Nanobody designs against ExbD/TolR

The target is the TonB-dependent biopolymer transport protein ExbD/TolR from Alphaproteobacteria, possibly a single domain of it.

Target sequence: MFLTVKADHSLALGEDDVTMGGLASALAVATKGNRDERIFLRADKTVEYGALMGVMDRLRAAGYLRIALVNLQGEAEGSAAPAPDAPP

Starting nanobody, numbered sequentially along the chain: QVQLVESGGGSVQAGGSLRLSCAASGVTDSVNIMGWFRQAPGKQREFVAAITRRDGSTYYADSVKGRFTITRDNAKNTMYLQMDSLKPEDTAVYYCNAQEFSRRRPGADYWGQGTQVTVSS

Backbone model:
């Protein structure tokens, strides 16, 4: 199951936009009540690490402990330098 | 606009039962999930139960499985939470919740004002 933090910090669970406040119930529905399902947490490259940690804390509080972080280039050895894309 | 009104809260001794109701108005086809959350004094709000609008599938927090049952009466736009075998740890304000999910715009959620449930030993 994929949970995506978009560039504007809104959340998508699979293809559906969800709110932070409703995340626990959305996860229960999406995983069909399977709390052992692995959650793949990914984010737009512009999202700060602290924002991802906040989402992860919400996942743990909802009882989803099998979390895999995807696209966290700063934690991986040998990460390529990010290309700056746009002015502010 | 979606409006949610909880009722049925009250005081009960441990081992007792209560049934909460959530009357919903303004609910559109974009509301996908309804459910219950609760907040005990000094704690964060926690998920209790959810029910899907389309197929009526139900989901529960581990702390309430086997004791609480969520149901929905589509004709009345009313959701219920039957709470059996109540424990003092179930004491909290219980909130009704409705959620809209969308591929075209940010999702939205709606909350009731809450109803107090007190379970004394």

All structures and outcomes here come from a model's predictions of the interface, and none is a laboratory measurement.

The first design makes the replacement Y59->S in the nanobody's CDR2, where the tyrosine lies against target A28, V29 and K32. It scores below the starting design. The model cannot place the variant reliably, but the likely problem is that serine is too short and polar to cover the nonpolar patch at the end of the target's helix.

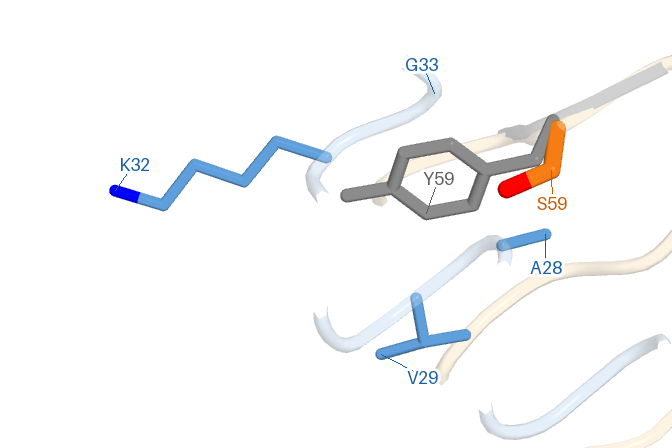
Y59->S is overlaid on the earlier pose near target A28, V29 and K32, with the old side chain in gray, the new one in orange and target residues in blue. Throughout, dashed lines are the polar contacts of just the one model drawn; only those that persist from model to model count as bonds in the text.

Next comes Y59->R/R105->K, again taking the ring away from target A28, V29 and K32, while also changing a CDR3 arginine that only grazes target D17. Predicted binding is greatly reduced, and no dependable pose emerges. A positive charge near target K32 could be unfavorable, though the effects of the two replacements cannot be separated.

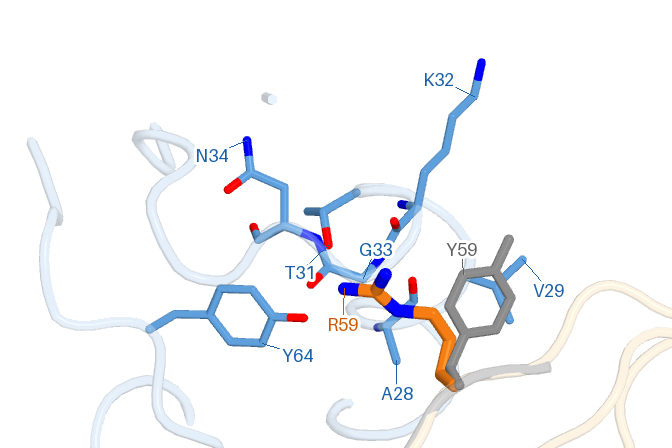
Y59->R is overlaid on the earlier pose beside target A28, V29 and K32.

S102->R/D109->L changes two CDR3 residues. S102 has only a glancing contact with target D17, whereas D109 rests against target T19 and hydrogen bonds to both T19 and the G22 backbone. The design underperforms the start in silico, with its placement uncertain. Leucine's side chain cannot make those hydrogen bonds, which makes it a plausible cause, but the arginine is untested on its own at this point.

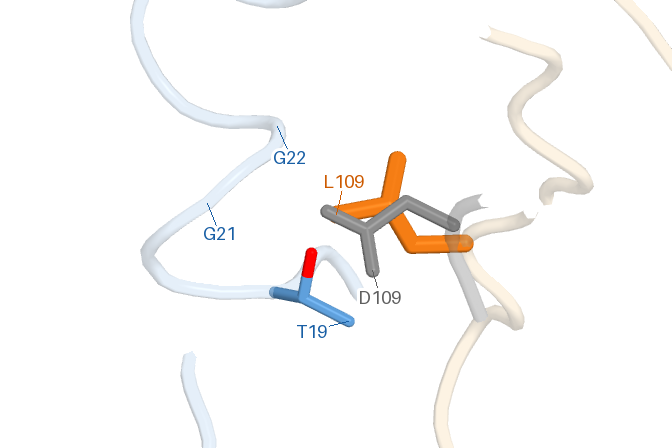
D109->L is shown with target T19, G21 and G22.

Y59->W puts a larger aromatic in place of the tyrosine covering target A28, V29 and K32. This one scores far below the start and yields no trustworthy pose. Aromatic character alone is evidently not enough. Taken with the serine and arginine designs, it suggests that the site suits tyrosine's particular size and shape.

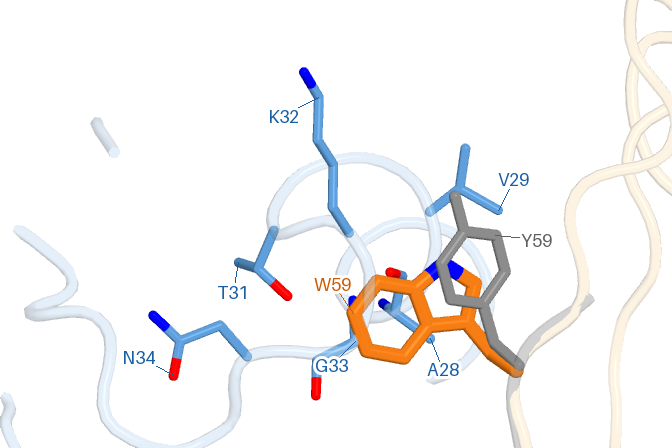
Y59->W is overlaid on the earlier pose near target A28, V29 and K32.

In CDR3, Q99 sits against target G22 and hydrogen bonds to target S25. With Q99->E, predicted binding is reduced, and the model does not settle on a binding mode. Glutamate keeps the shape but trades a hydrogen bond donor for a negative charge, which may be poorly accommodated among the neighbors it has in this sequence.

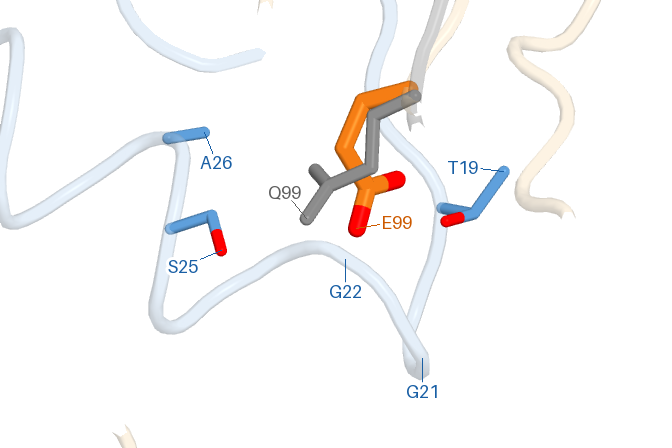
Q99->E is shown with target T19, G22 and S25.

S102->H enlarges the CDR3 serine that brushes target D17. Predicted binding is essentially unchanged. The histidine only skims target E15, D16 and D17. Elsewhere, the backbone of nanobody Y60 gains a hydrogen bond to target R35, and nanobody R103 loses its salt bridge to target D16. The side chain at 102 probably contributes little, and the starting sequence remains the best design so far.

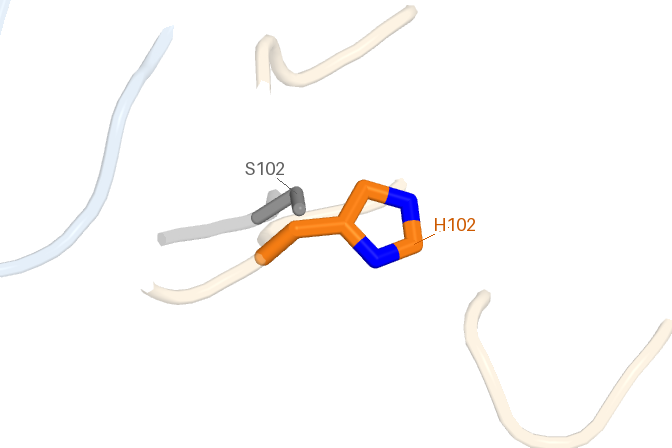
S102->H is shown with no target residue close enough to draw.

G107->A adds a methyl group to a CDR3 glycine that makes faint contact with target D17 and T19. The design outperforms the start in silico. Alanine nestles against target D17 and V18, although nanobody R103 again gives up its salt bridge to D16. The methyl probably fills a small gap, and it may also make CDR3 less flexible. A107 is carried forward in the new best design so far.

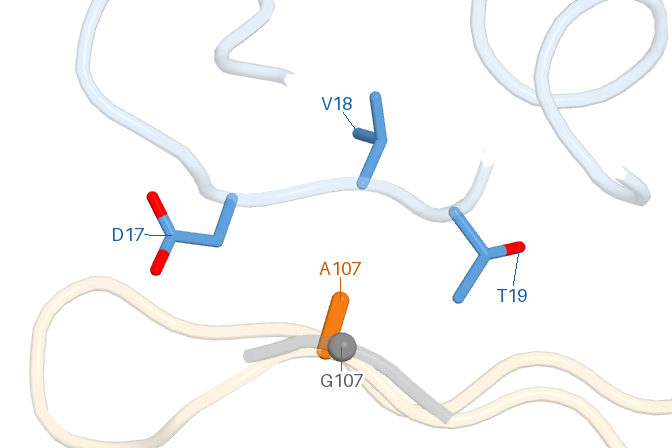
G107->A is shown with target D17, V18 and T19.

On that background, N97->Y/D109->S changes an asparagine at the base of CDR3 that hardly reaches target S25, along with the aspartate bonded to target T19 and G22. It scores far below the best design so far, and the model finds no convincing arrangement. Tyrosine might crowd the helix, or serine might fall short of the aspartate's partners. The result cannot be assigned to either alone.

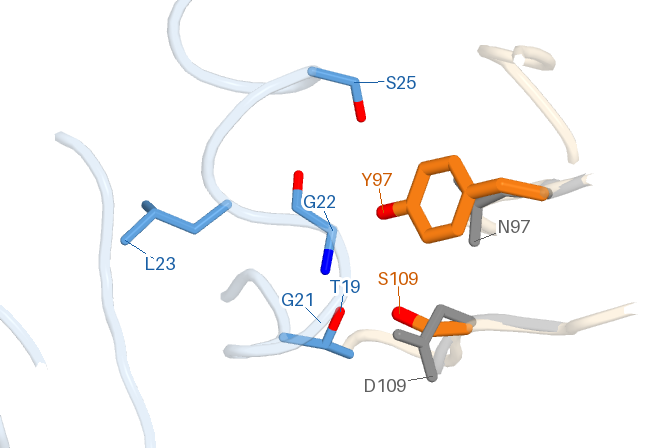
N97->Y/D109->S is overlaid on the earlier pose near target T19, G22 and S25.

D109->E lengthens that same aspartate, with its hydrogen bonds to target T19 and G22, by one methylene. The result is about level with the best design so far. Glutamate keeps those contacts and also reaches the target G21 backbone. Meanwhile nanobody Q99 shifts its hydrogen bonding from target G22 and S25 to T19, and nanobody K65 comes near the like-charged target R35. The gains and losses may cancel, and the replacement is not adopted here.

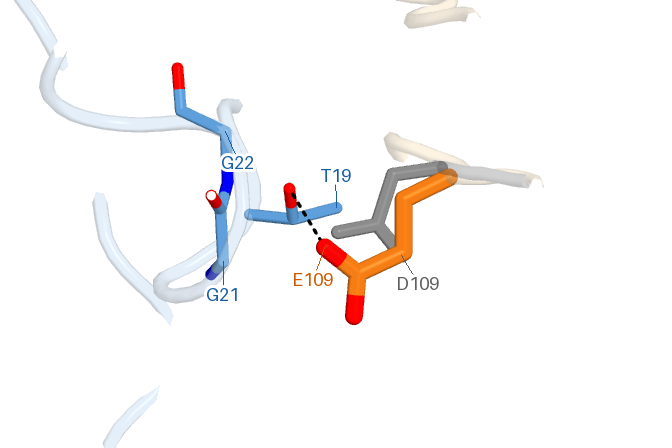
D109->E is shown with target T19, G21 and G22.

R103->S/D109->E pairs the same extension at target T19 and G22 with removal of the CDR3 arginine that forms a salt bridge to target E15. Predicted binding is about the same as for the best design so far. S103 lies against E15, and a backbone hydrogen bond links it to target D16. E109 holds on to T19 and G22, while nanobody Q99 again switches to T19. Since D109->E alone is also neutral, the arginine's salt bridge appears dispensable.

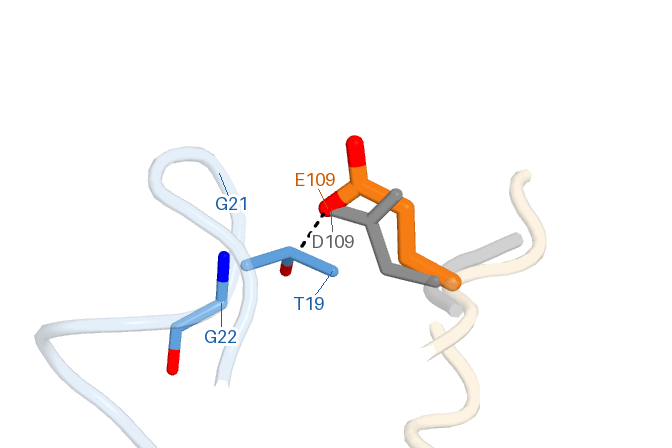
D109->E, from the design that also carries R103->S, is shown with target T19, G21 and G22.

I33->K alters the CDR1 isoleucine that rests on target S25, A26 and V29. The design underperforms by a wide margin in silico, leaving no reliable pose to inspect. This face of the helix is largely nonpolar, so lysine probably loses the snug fit of a branched side chain while bringing a charge that is costly to bury.

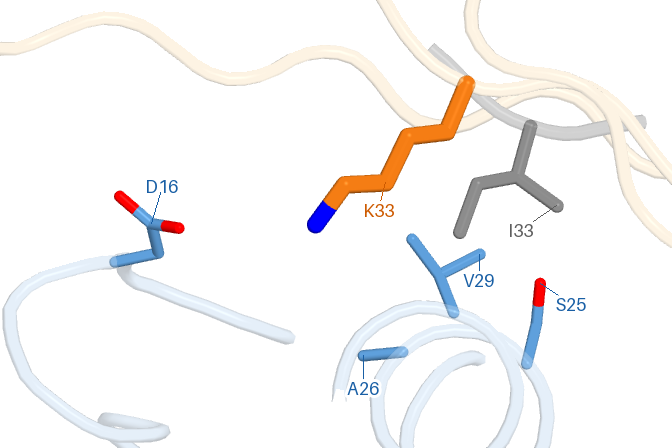
I33->K is shown with target D16, S25, A26 and V29.

A107->N replaces the small CDR3 side chain tucked against target D17 and V18. Predicted binding drops sharply, and the binding mode becomes uncertain. With glycine, alanine and asparagine compared, the simplest reading is that there is room for a methyl but not for a larger polar group. A107 stays.

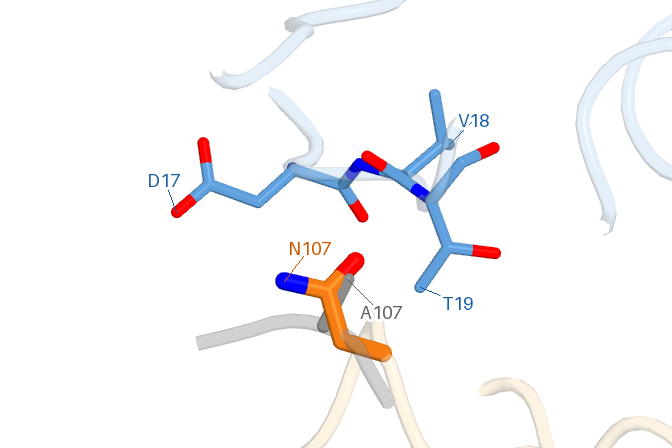
A107->N is shown with target D17, V18 and T19.

Q99->E/F101->I changes two CDR3 residues in the A107 design. There, Q99 hydrogen bonds to target S25 and the G22 backbone, and F101 lies against target D16 and V18. The pair scores above the best design so far. E99 hydrogen bonds to target T19 and remains against G22, while I101 keeps D16 and V18 and adds target A26. Isoleucine may fit better between the target's loop and helix. Q99->E alone reduced predicted binding in the starting sequence, so its role here is unclear. Both replacements are carried forward.

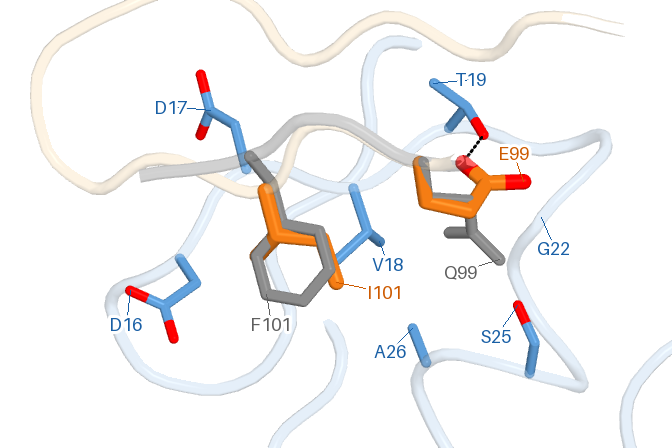
Q99->E/F101->I is shown with target D16, V18, T19, G22 and A26.

I101->F restores phenylalanine in place of the isoleucine touching target D16, V18 and A26, leaving E99 as it is. This underperforms the best design so far in silico. The ring still meets D16 and V18 but loses A26. The comparison isolates position 101 and shows that isoleucine is favored alongside E99, probably because its compact shape reaches both loop and helix. I101 is retained.

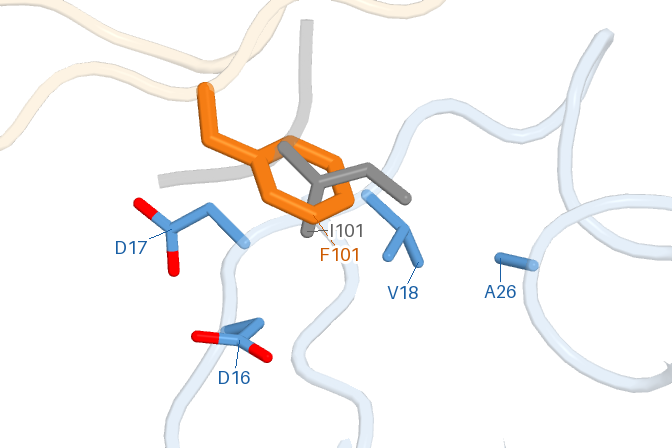
I101->F is shown with target D16, V18 and A26.

S102->R now appears by itself, at a serine whose backbone hydrogen bonds to the backbone of target D17. Predicted binding hardly moves. The arginine finds no consistent partner, nanobody I101 loses contact with target V18, and nanobody R103 loses its salt bridge to target E15. The contacts do not explain why those losses cost so little. The result does point toward leucine as the problem in S102->R/D109->L, although the background differs. S102 stays.

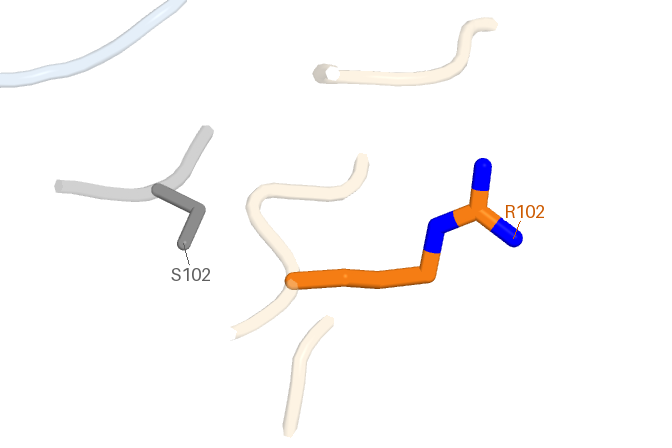
S102->R is shown with the earlier nanobody overlaid on the new pose and no target residue near enough to draw.

D109->E is next made in the design carrying E99, I101 and A107, where the aspartate touches and hydrogen bonds to target T19. It scores above the best design so far. E109 stays against T19 without the hydrogen bond, and nanobody E99 gains close contact with T19. These changes do not clearly explain the gain. The same replacement was neutral with Q99 and F101, so the benefit seems to depend on its neighbors, perhaps by giving two nearby carboxylates more room. E109 is carried forward.

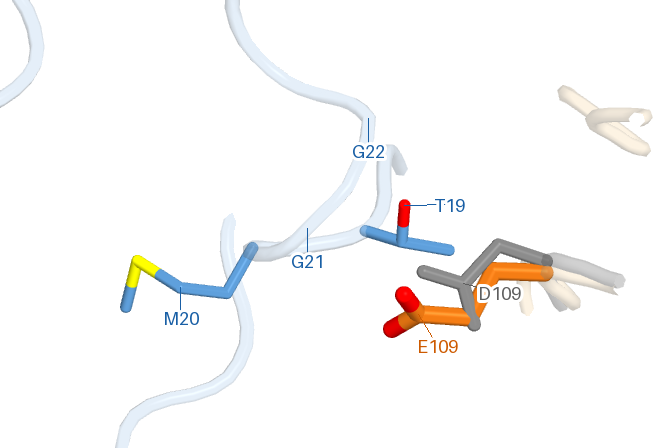
D109->E is shown with target T19, M20, G21 and G22.

E109->R reverses the charge of the CDR3 residue lying against target T19. Predicted binding is greatly reduced, with no pose the model can support. Every design tried without an acid at 109 has fared worse than its parent, and this one isolates the position. A likely reason is that a carboxylate suits the hydroxyl and backbone amides of the target's T19 to G22 stretch, whereas arginine is bulky and mainly donates hydrogen bonds.

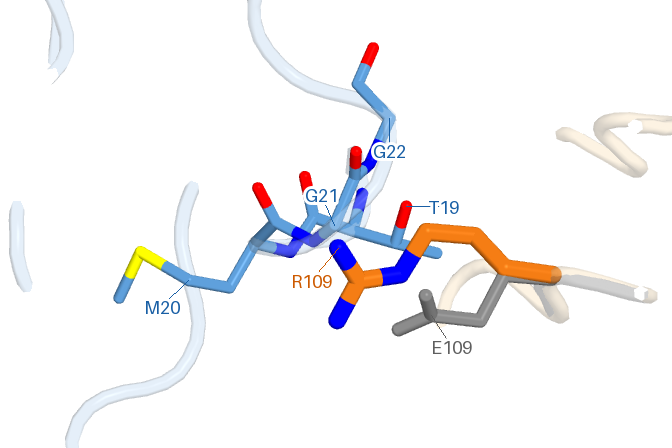
E109->R is overlaid on the earlier pose near target T19, G21 and G22.

I33->M/I101->L exchanges two isoleucines for other hydrophobic residues. I33 in CDR1 contacts target S25 and V29, and I101 in CDR3 contacts target D16, V18 and A26. The design scores far below the best design so far and cannot be placed with confidence. Both replacements remove a branch next to the backbone, so shape probably matters beyond hydrophobicity at one or both sites.

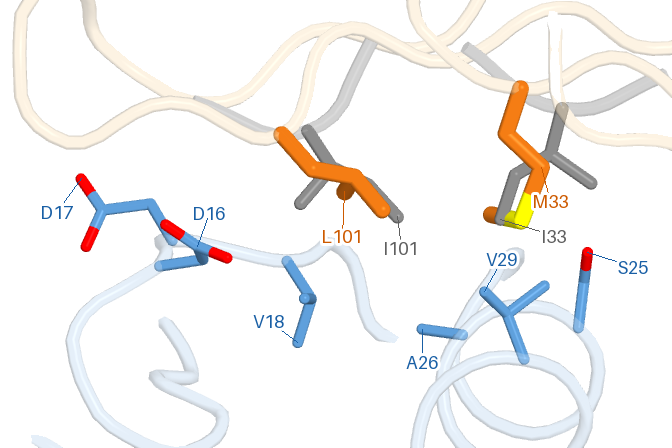
I33->M/I101->L is shown with target D16, V18, S25, A26 and V29.

The best design overall carries Q99->E/F101->I/G107->A/D109->E, all in CDR3. It far outperforms the start in silico, though its predicted interface is only moderately confident.

Final sequence: QVQLVESGGGSVQAGGSLRLSCAASGVTDSVNIMGWFRQAPGKQREFVAAITRRDGSTYYADSVKGRFTITRDNAKNTMYLQMDSLKPEDTAVYYCNAEEISRRRPAAEYWGQGTQVTVSS

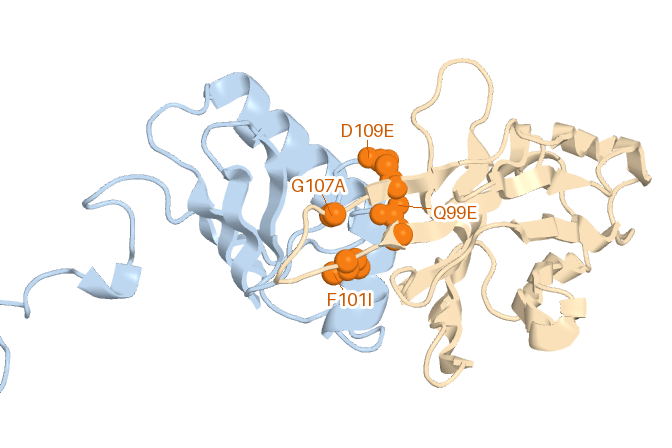
The final complex is shown with the target in pale blue, the nanobody in pale orange and the side chains that differ from the start as orange spheres.

The predictions favor a binder that covers the target's helix from A24 to V29 with well-fitted nonpolar and aromatic side chains. On the nanobody, that means keeping I33 against target S25 and V29, and Y59 against target A28, V29 and K32. Nanobody F37, F47 and T52 also line the helix, W111 meets target G21, and D62 forms a salt bridge with target R35, but none of these was varied.

Along the target's loop from E15 to G22, the predictions favor isoleucine at nanobody position 101 to span target V18 and A26, alanine at 107 against target D17 and V18, and an acid at 109 beside target T19. Glutamate is preferred at 109 when E99 and I101 are present. E99 hydrogen bonds to T19, but it is supported only as part of this combination. Positions 102 and 103 tolerate the replacements tested, and a positive charge near the target's acidic E15, D16 and D17 brings no clear predicted benefit.

The changes to avoid are lysine at nanobody position 33, a much smaller or larger residue at 59, a larger polar side chain at 107, and loss or reversal of the negative charge at 109. Even conservative hydrophobic replacements at 33 and 101 are strongly disfavored when made together.